# Designing a minibinder against a PilZ domain

The target was a PilZ domain-containing protein from Microvirga.

Target sequence: MIQGTTERRASRRFPTHLEGRISHADHPFVIDCVVRDLSETGVRIALSEPGEIPLEFDLEIPDQGASATVRLVWTNGTELGGMFV

Starting binder sequence: SEIIEKLKNASISEGADILDKWLKENGYSDLDLRVFAMLGDEFEDKEKFFEITRELNRRKAAQ

Modelled complex:
Amino acid sequence: MIQGTTERRASRRFPTHLEGRISHADHPFVIDCVVRDLSETGVRIALSEPGEIPLEFDLEIPDQGASATVRLVWTNGTELGGMFV
Amino acid sequence: SEIIEKLKNASISEGADILDKWLKENGYSDLDLRVFAMLGDEFEDKEKFFEITRELNRRKAAQ
């Protein structure tokens, strides 16, 4: 395994397996998810269970202490794509 | 960028201090996910970047 070296190819965009939580102030439910792809402009998220997703929602990554508001762009029922607001 | 070069050369512990200071200087009380993505995209060693941000988060949770 290659460790801590810049000789490995730099990635301009990275896939992730970051456990996340989707919430909204007007909704009593938190939706568990996994962030699969992350960029400066948006996210691709795998949903842990089917459910209605608000057009704008809060996304939190508890292990990283990172959060943002996301606008829903598309969903197919098991994944969603969103852009940061 | 300057922040990326500083983090690249730091230990995990030093990197957490550097990142915390940088966030505060730029007006962030918490790590915005957009900022996380921006820095992570530019940082070559993604695993090291995750260790730095996790360490910072751990310190904040201990406060």
């Amino acid at each position: 395994m290659i460790q801590g070296t810049t000789e490995r190819r730099a990635s301009r965009r990275f896939p992730t397996h970051l456990e996340g939580r989707i919430s909204h102030a007007d909704h009593p439910f938190v939706i568990d998810c996994v962030v699969r792809d992350l960029s400066e402009t948006g996210v691709r998220i795998a949903l842990s269970e089917p459910g209605e997703i608000p057009l704008e929602f809060d996304l939190e990554i508890p292990d990283q202490g990172a959060s943002a508001t996301v606008r829903l762009v598309w969903t197919n029922g098991t994944e969603l794509g969103g852009m940061f607001v | 960028s300057e922040i990326i070069e500083k983090l690249k050369n730091a230990s995990i512990s030093e990197g957490a201090d550097i990142l915390d200071k940088w966030l505060k200087e730029n007006g962030y009380s918490d790590l915005d996910l957009r900022v996380f993505a921006m820095l992570g995209d530019e940082f070559e060693d993604k695993e090291k970047f995750f260790e730095i941000t996790r360490e910072l988060n751990r310190r904040k949770a201990a406060q």

All structures and binding outcomes described here were predicted by computation, not measured.

## Helix 3 and its surroundings

The first variant changed the binder from D to G at position 32, F to H at position 36 and R to Y at position 54, and it was predicted to bind far more weakly than the baseline, the best design so far. On helix 3, F36 had rested against target L38, Q64 and A66, whereas D32 and R54 only grazed the target. The variant could not be placed reliably. A polar histidine may suit that largely nonpolar patch poorly, though no mutation was isolated.

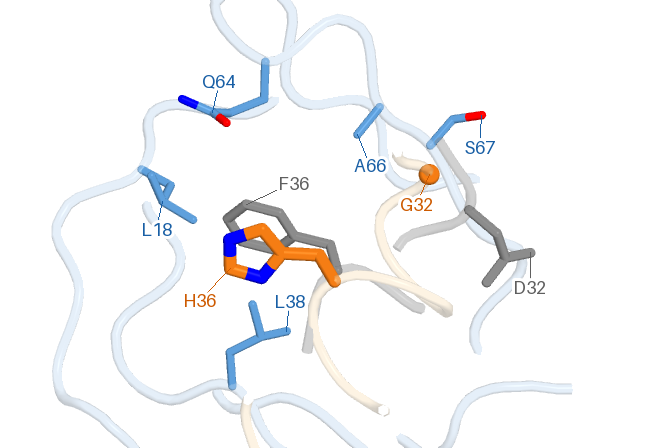
F to H at 36 and D to G at 32 near target L38, Q64, A66 and S67, with old side chains gray, new ones orange and target residues blue. Each close-up shows one of several predicted models, with close polar atoms joined by dashes; only those that persist from model to model count as bonds in the text.

Taken together, D to A at position 17 and D to S at position 41 appeared to favor predicted binding. Position 17, on helix 2, made no lasting contact either way. On helix 3, D41 had touched target R12 but lay near the like charge of target E40. Serine kept the contact without that charge, plausibly relieving repulsion, and binder F49 reached target F14. Both mutations entered the baseline.

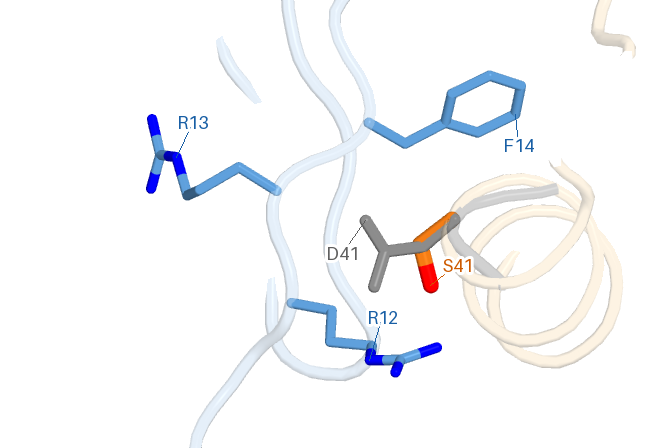
D to S at 41 near target R12, R13 and F14, with the old binder laid onto the new pose.

For M to H at position 38 with N to T at position 57, the computed verdict was strongly unfavorable. Binder H38 stayed against target E40 and added a hydrogen bond to it. On helix 4, N57 had bonded to the target backbone at P62 and D63, while T57 bonded at Q64 and G65. Binder R34 lost its bond to target F84, and binder F49 left target F14. A new hydrogen bond was evidently no guarantee of improvement.

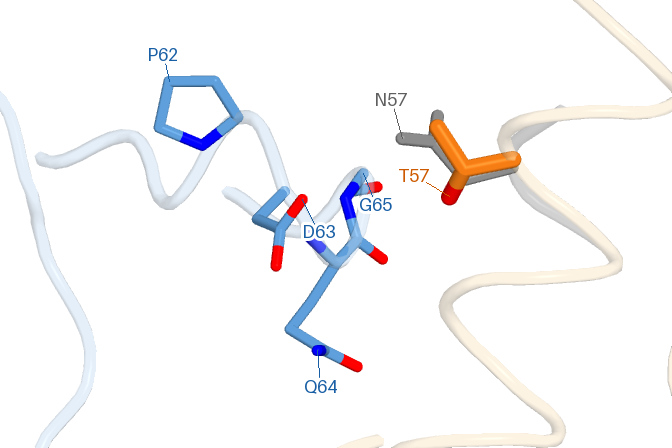
N to T at 57 beside target P62 through G65.

A variant with R to Y at position 34 and R to L at position 54 seemed, in the model, to bind much less strongly than the baseline. Binder R34 had lain against target E40 and F84, bonding to their backbones, and binder R54 had formed a salt bridge with target D63. No dependable complex emerged. Removing two positive charges near acidic target residues may have contributed.

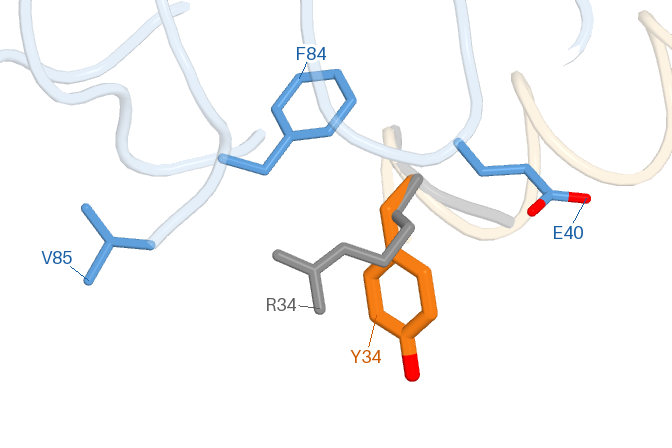
R to Y at 34 near target E40, F84 and V85.

Combining G to A at position 40 with R to I at position 59 appeared to favor computed binding. Binder G40 had scarcely reached target F14, but A40 settled against it, while position 59 stayed clear of the interface. Alanine supplies a methyl group and stabilizes helices better than glycine, and either property could have helped. Among other shifts, binder S41 and F50 gained backbone hydrogen bonds with target R12 and Q64, respectively. Both mutations were carried forward.

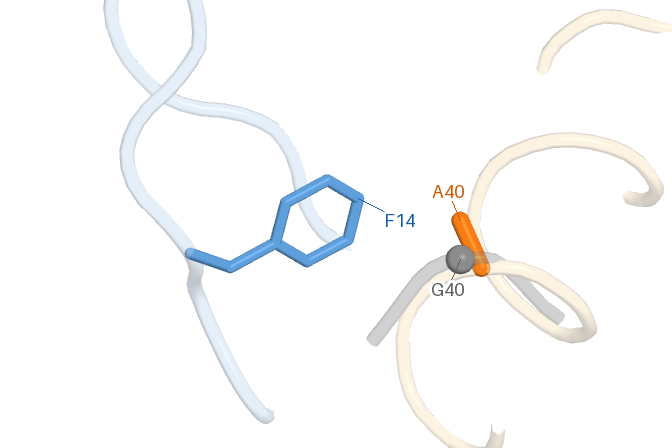
G to A at 40 beside target F14.

## Helix 4 and the central hydrophobic patch

The predicted effect of T to S at position 53 with N to A at position 57 was neutral, so the baseline stood. Serine preserved threonine's hydrogen bond to target Q64 and added one to its backbone. Alanine gave up the bonds to target P62 and D63 but still touched Q64. Those bonds were apparently dispensable or compensated for.

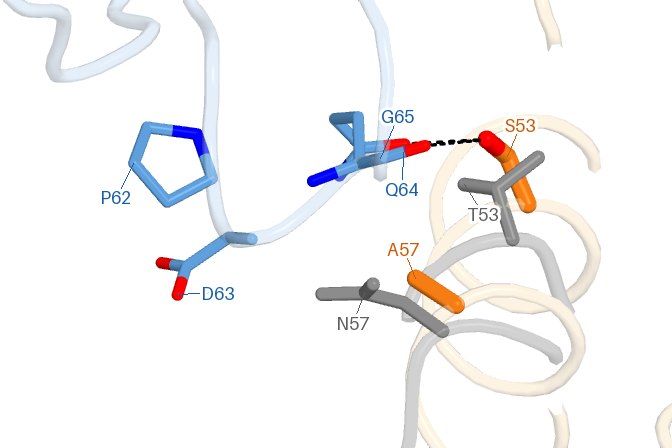
N to A at 57 and T to S at 53 beside target P62 through G65.

The variant with E to A at position 51 and T to S at position 53 was expected to bind about as strongly as the baseline and was not adopted. Position 51 had no steady target partner before or after. Binder S53 retained the hydrogen bond to target Q64, suggesting that threonine's methyl group added little.

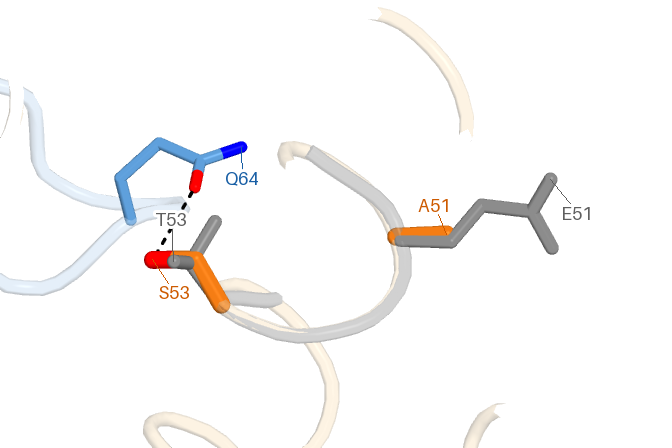
T to S at 53 and E to A at 51, with target Q64.

As a pair, R to W at position 34 and R to S at position 54 appeared to disfavor predicted binding. Tryptophan stayed against target F84 but lacked arginine's hydrogen bond to the backbone of target V85. Position 54 remained marginal, and the backbone bonds with target R12 and Q64 disappeared. The bulky ring may have shifted the binder, although the serine could also have been responsible.

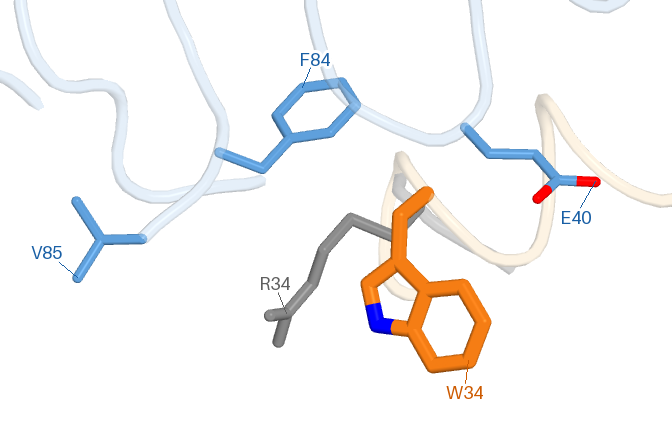
R to W at 34 near target E40, F84 and V85.

For L to Y at position 33 with T to Y at position 53, the prediction was strongly unfavorable. Binder L33, on helix 3, had nestled among target L38, L59, I61, A66, S67 and F84, sharing a backbone hydrogen bond with S67. Binder T53 had bonded to target Q64. The variant had no trustworthy placement, perhaps because a large ring with a polar tip fitted poorly into the leucine's hydrophobic site.

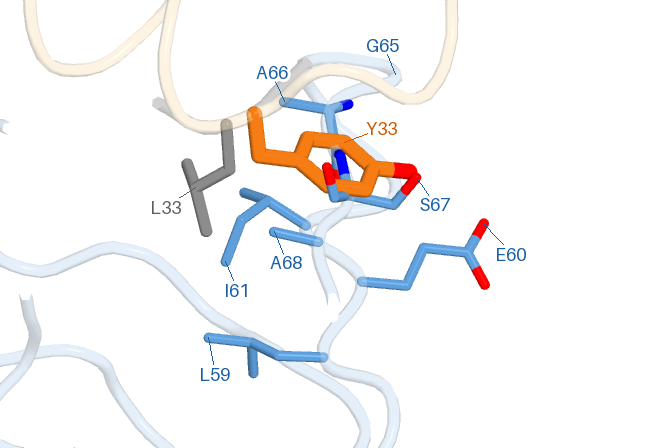
L to Y at 33 near target L59, I61, A66 and S67, with the variant laid onto the earlier design's pose.

With E to A at position 51 and N to A at position 57, modelled binding seemed about equal to that of the baseline, which was retained. Position 51 again made no steady contact. Binder A57 touched target Q64 without asparagine's hydrogen bonds, and binder R34 gained a bond to the backbone of target F84. The asparagine looked replaceable even with T53 intact.

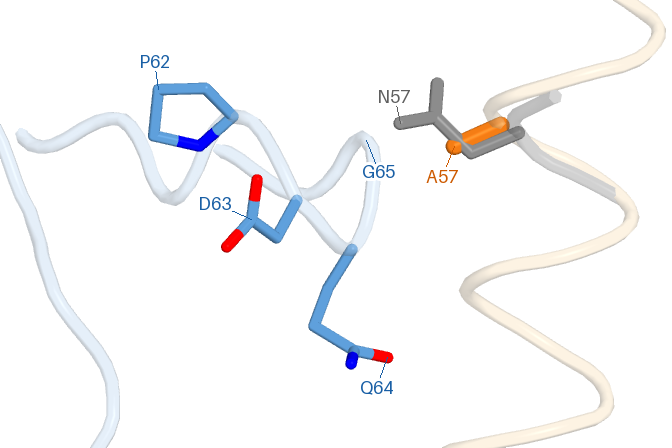
N to A at 57 beside target P62 through G65.

Together, L to V at position 33 and F to V at position 50 appeared to weaken predicted binding greatly. Binder V33 kept the backbone bond to target S67 and most of leucine's neighbors, but touched target A68 instead of L59. On helix 4, V50 lost the backbone bond with target Q64. Valine may have been too short to fill the site at 33, and its branching suits helices poorly at either position.

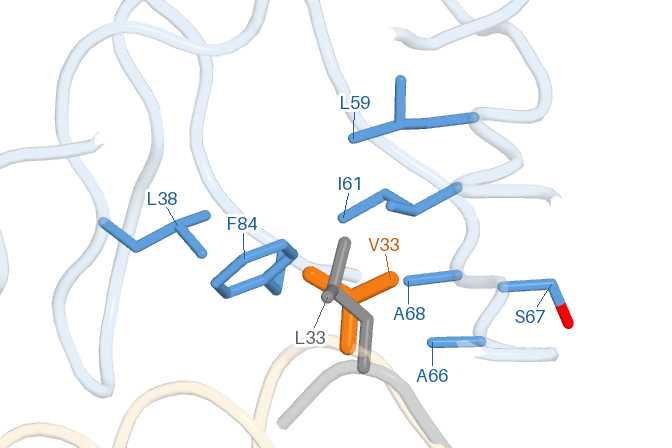
L to V at 33 among target L38, L59, I61, A66 through A68, and F84.

## The loop and helices along the target's strands

The computed call on L to I at position 31, R to T at position 34 and F to K at position 50 was strongly unfavorable. In the binder's loop, I31 still touched target A66 but lost the backbone hydrogen bond with S67. Binder T34 kept target F84 without bonding to V85. Binder K50 exchanged the backbone bond with target Q64 for one to H17, and lay against L18 and Q64. Weaker pairing with the target's strand was one possible cause.

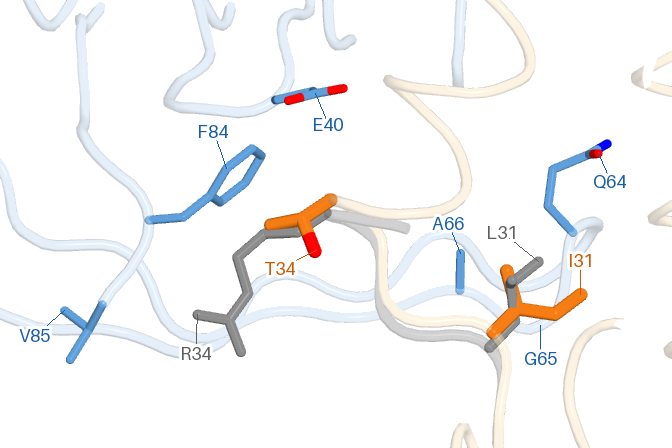
L to I at 31 and R to T at 34 near target E40, A66, F84 and V85.

The variant with L to F at position 31 and A to G at position 37 was predicted to bind far less strongly than the baseline. Binder F31 preserved the bond to target S67 but left A66. Binder A37 had fitted against target L38 and S39, which glycine merely brushed, and binder F36 lost target L18, L38 and Q64. Removing the methyl group may have loosened helix 3.

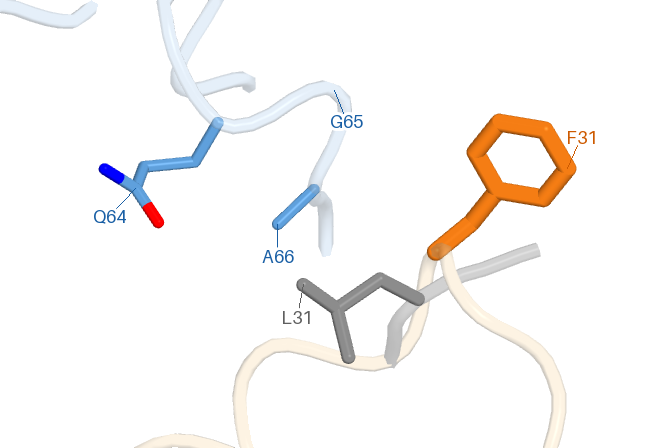
L to F at 31 near target Q64, G65 and A66.

Jointly, L to W at position 33 and A to N at position 37 appeared highly detrimental to computed binding. The model found no reliable arrangement to replace leucine's hydrophobic contacts or alanine's fit against target L38 and S39. Both mutations enlarged closely packed side chains, so crowding was a reasonable explanation.

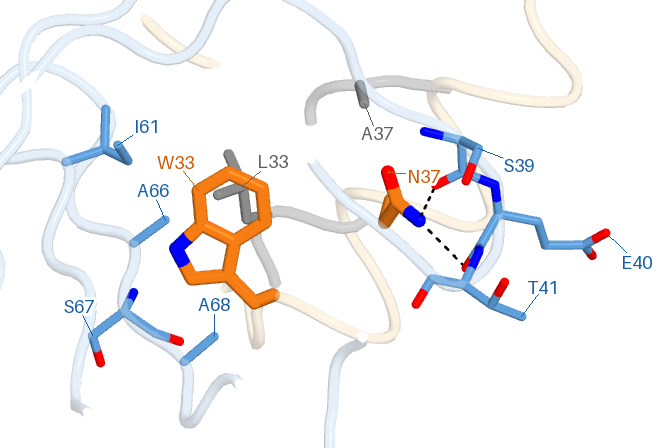
L to W at 33 and A to N at 37 near target S39, E40, I61 and A66 through A68.

## The region around target Q64

The combination of E to A at position 51, T to S at position 53 and N to A at position 57 was predicted to be neutral and left the baseline in place. Binder A51 stayed out of contact, S53 bonded to target Q64, and A57 touched Q64 without the bonds to P62 and D63. As in the pairwise variants, these positions seemed to tolerate smaller side chains.

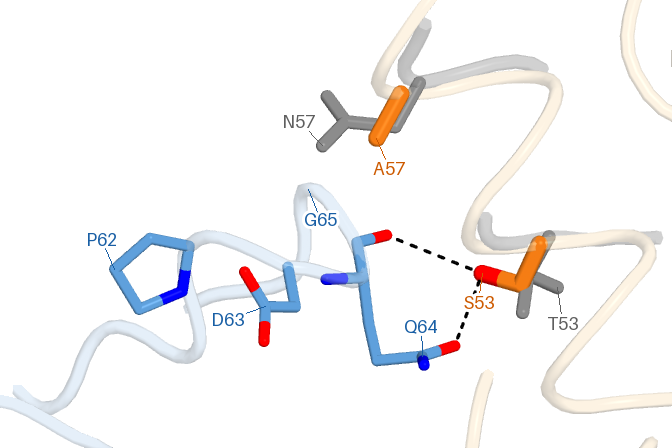
N to A at 57 and T to S at 53 near target P62 through G65.

A variant carrying A to V at position 37, M to A at position 38 and N to Y at position 57 seemed to bind far more weakly than the baseline in the prediction. Binder V37 added contacts with target F14 and E40, but A38 nearly lost E40, and binder S41 lost its bond to target R12 and its contact with F14. Binder Y57 lay against target Q64 and G65 without asparagine's bonds. Since A57 had also lacked them, added bulk or the shortened side chain at 38 seemed likelier causes.

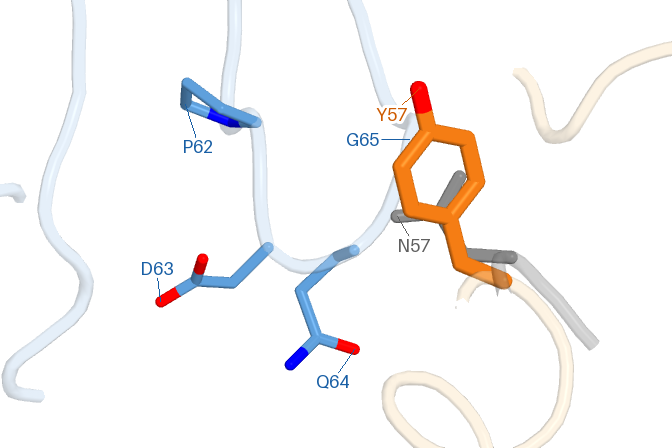
N to Y at 57 beside target P62 through G65.

Taken together, R to V at position 34, T to Y at position 53 and N to A at position 57 appeared to favor predicted binding, and all three were kept. Binder V34 retained target F84 without the bond to V85. Binder Y53 replaced a hydrogen bond with packing against target Q64, while A57 only skimmed Q64 and G65. Alanine may have made room for the ring, though the contacts did not clearly explain the gain. Tyrosine's tolerance here pointed to position 33 as the trouble in the earlier double tyrosine variant.

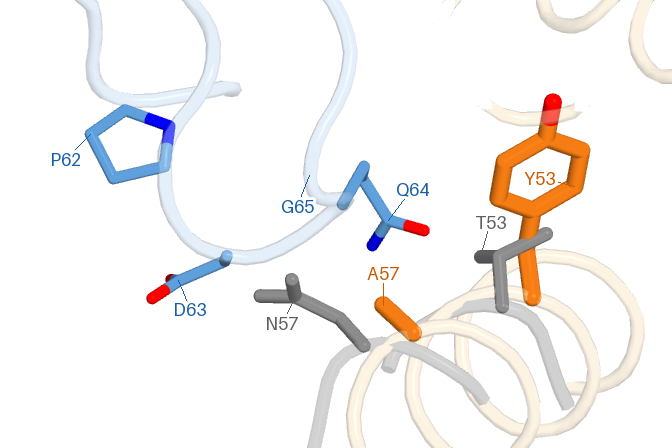
N to A at 57 and T to Y at 53 beside target P62 through G65.

## What the target wants from a binder

That last variant was the best overall, with a confidently modelled interface and far better predicted binding than the starting design.

Final binder sequence: SEIIEKLKNASISEGAAILDKWLKENGYSDLDLVVFAMLASEFEDKEKFFEIYRELARIKAAQ

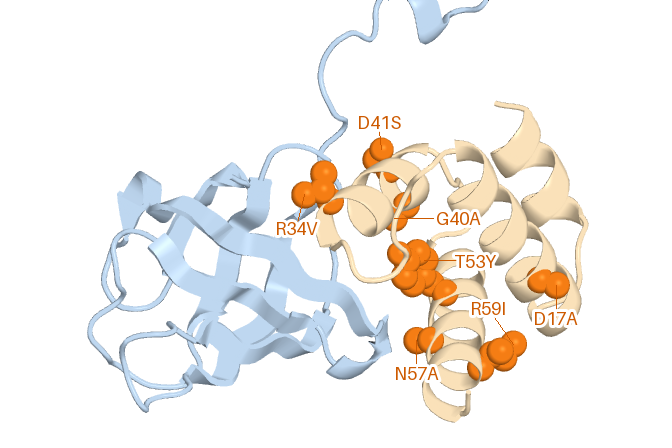
The final complex, with the target pale blue, the binder pale orange and side chains that differ from the start as orange spheres.

The predictions favored binder L33 as the hydrophobic anchor among target L59, I61, A66, A68 and F84, with the backbones of binder L31 and L33 bonded to target S67. They also favored keeping binder F36 against target L18, L38 and Q64, a small A37 against L38, M38 beside E40, and F50 against L18. Near target F14 and R12, the preferred binder residues were a compact A40 and an uncharged S41. Binder V34 against target F84 and Y53 against target Q64 were favored in combination with A57.

The predictions argued against aromatic or shorter residues at binder position 33, aromatics at 34, glycine or larger residues at 37, and negative charge near target E40. Every variant replacing binder L31, F50 or R54 also fared worse. Because mutations always came in groups, each of these preferences remained an inference.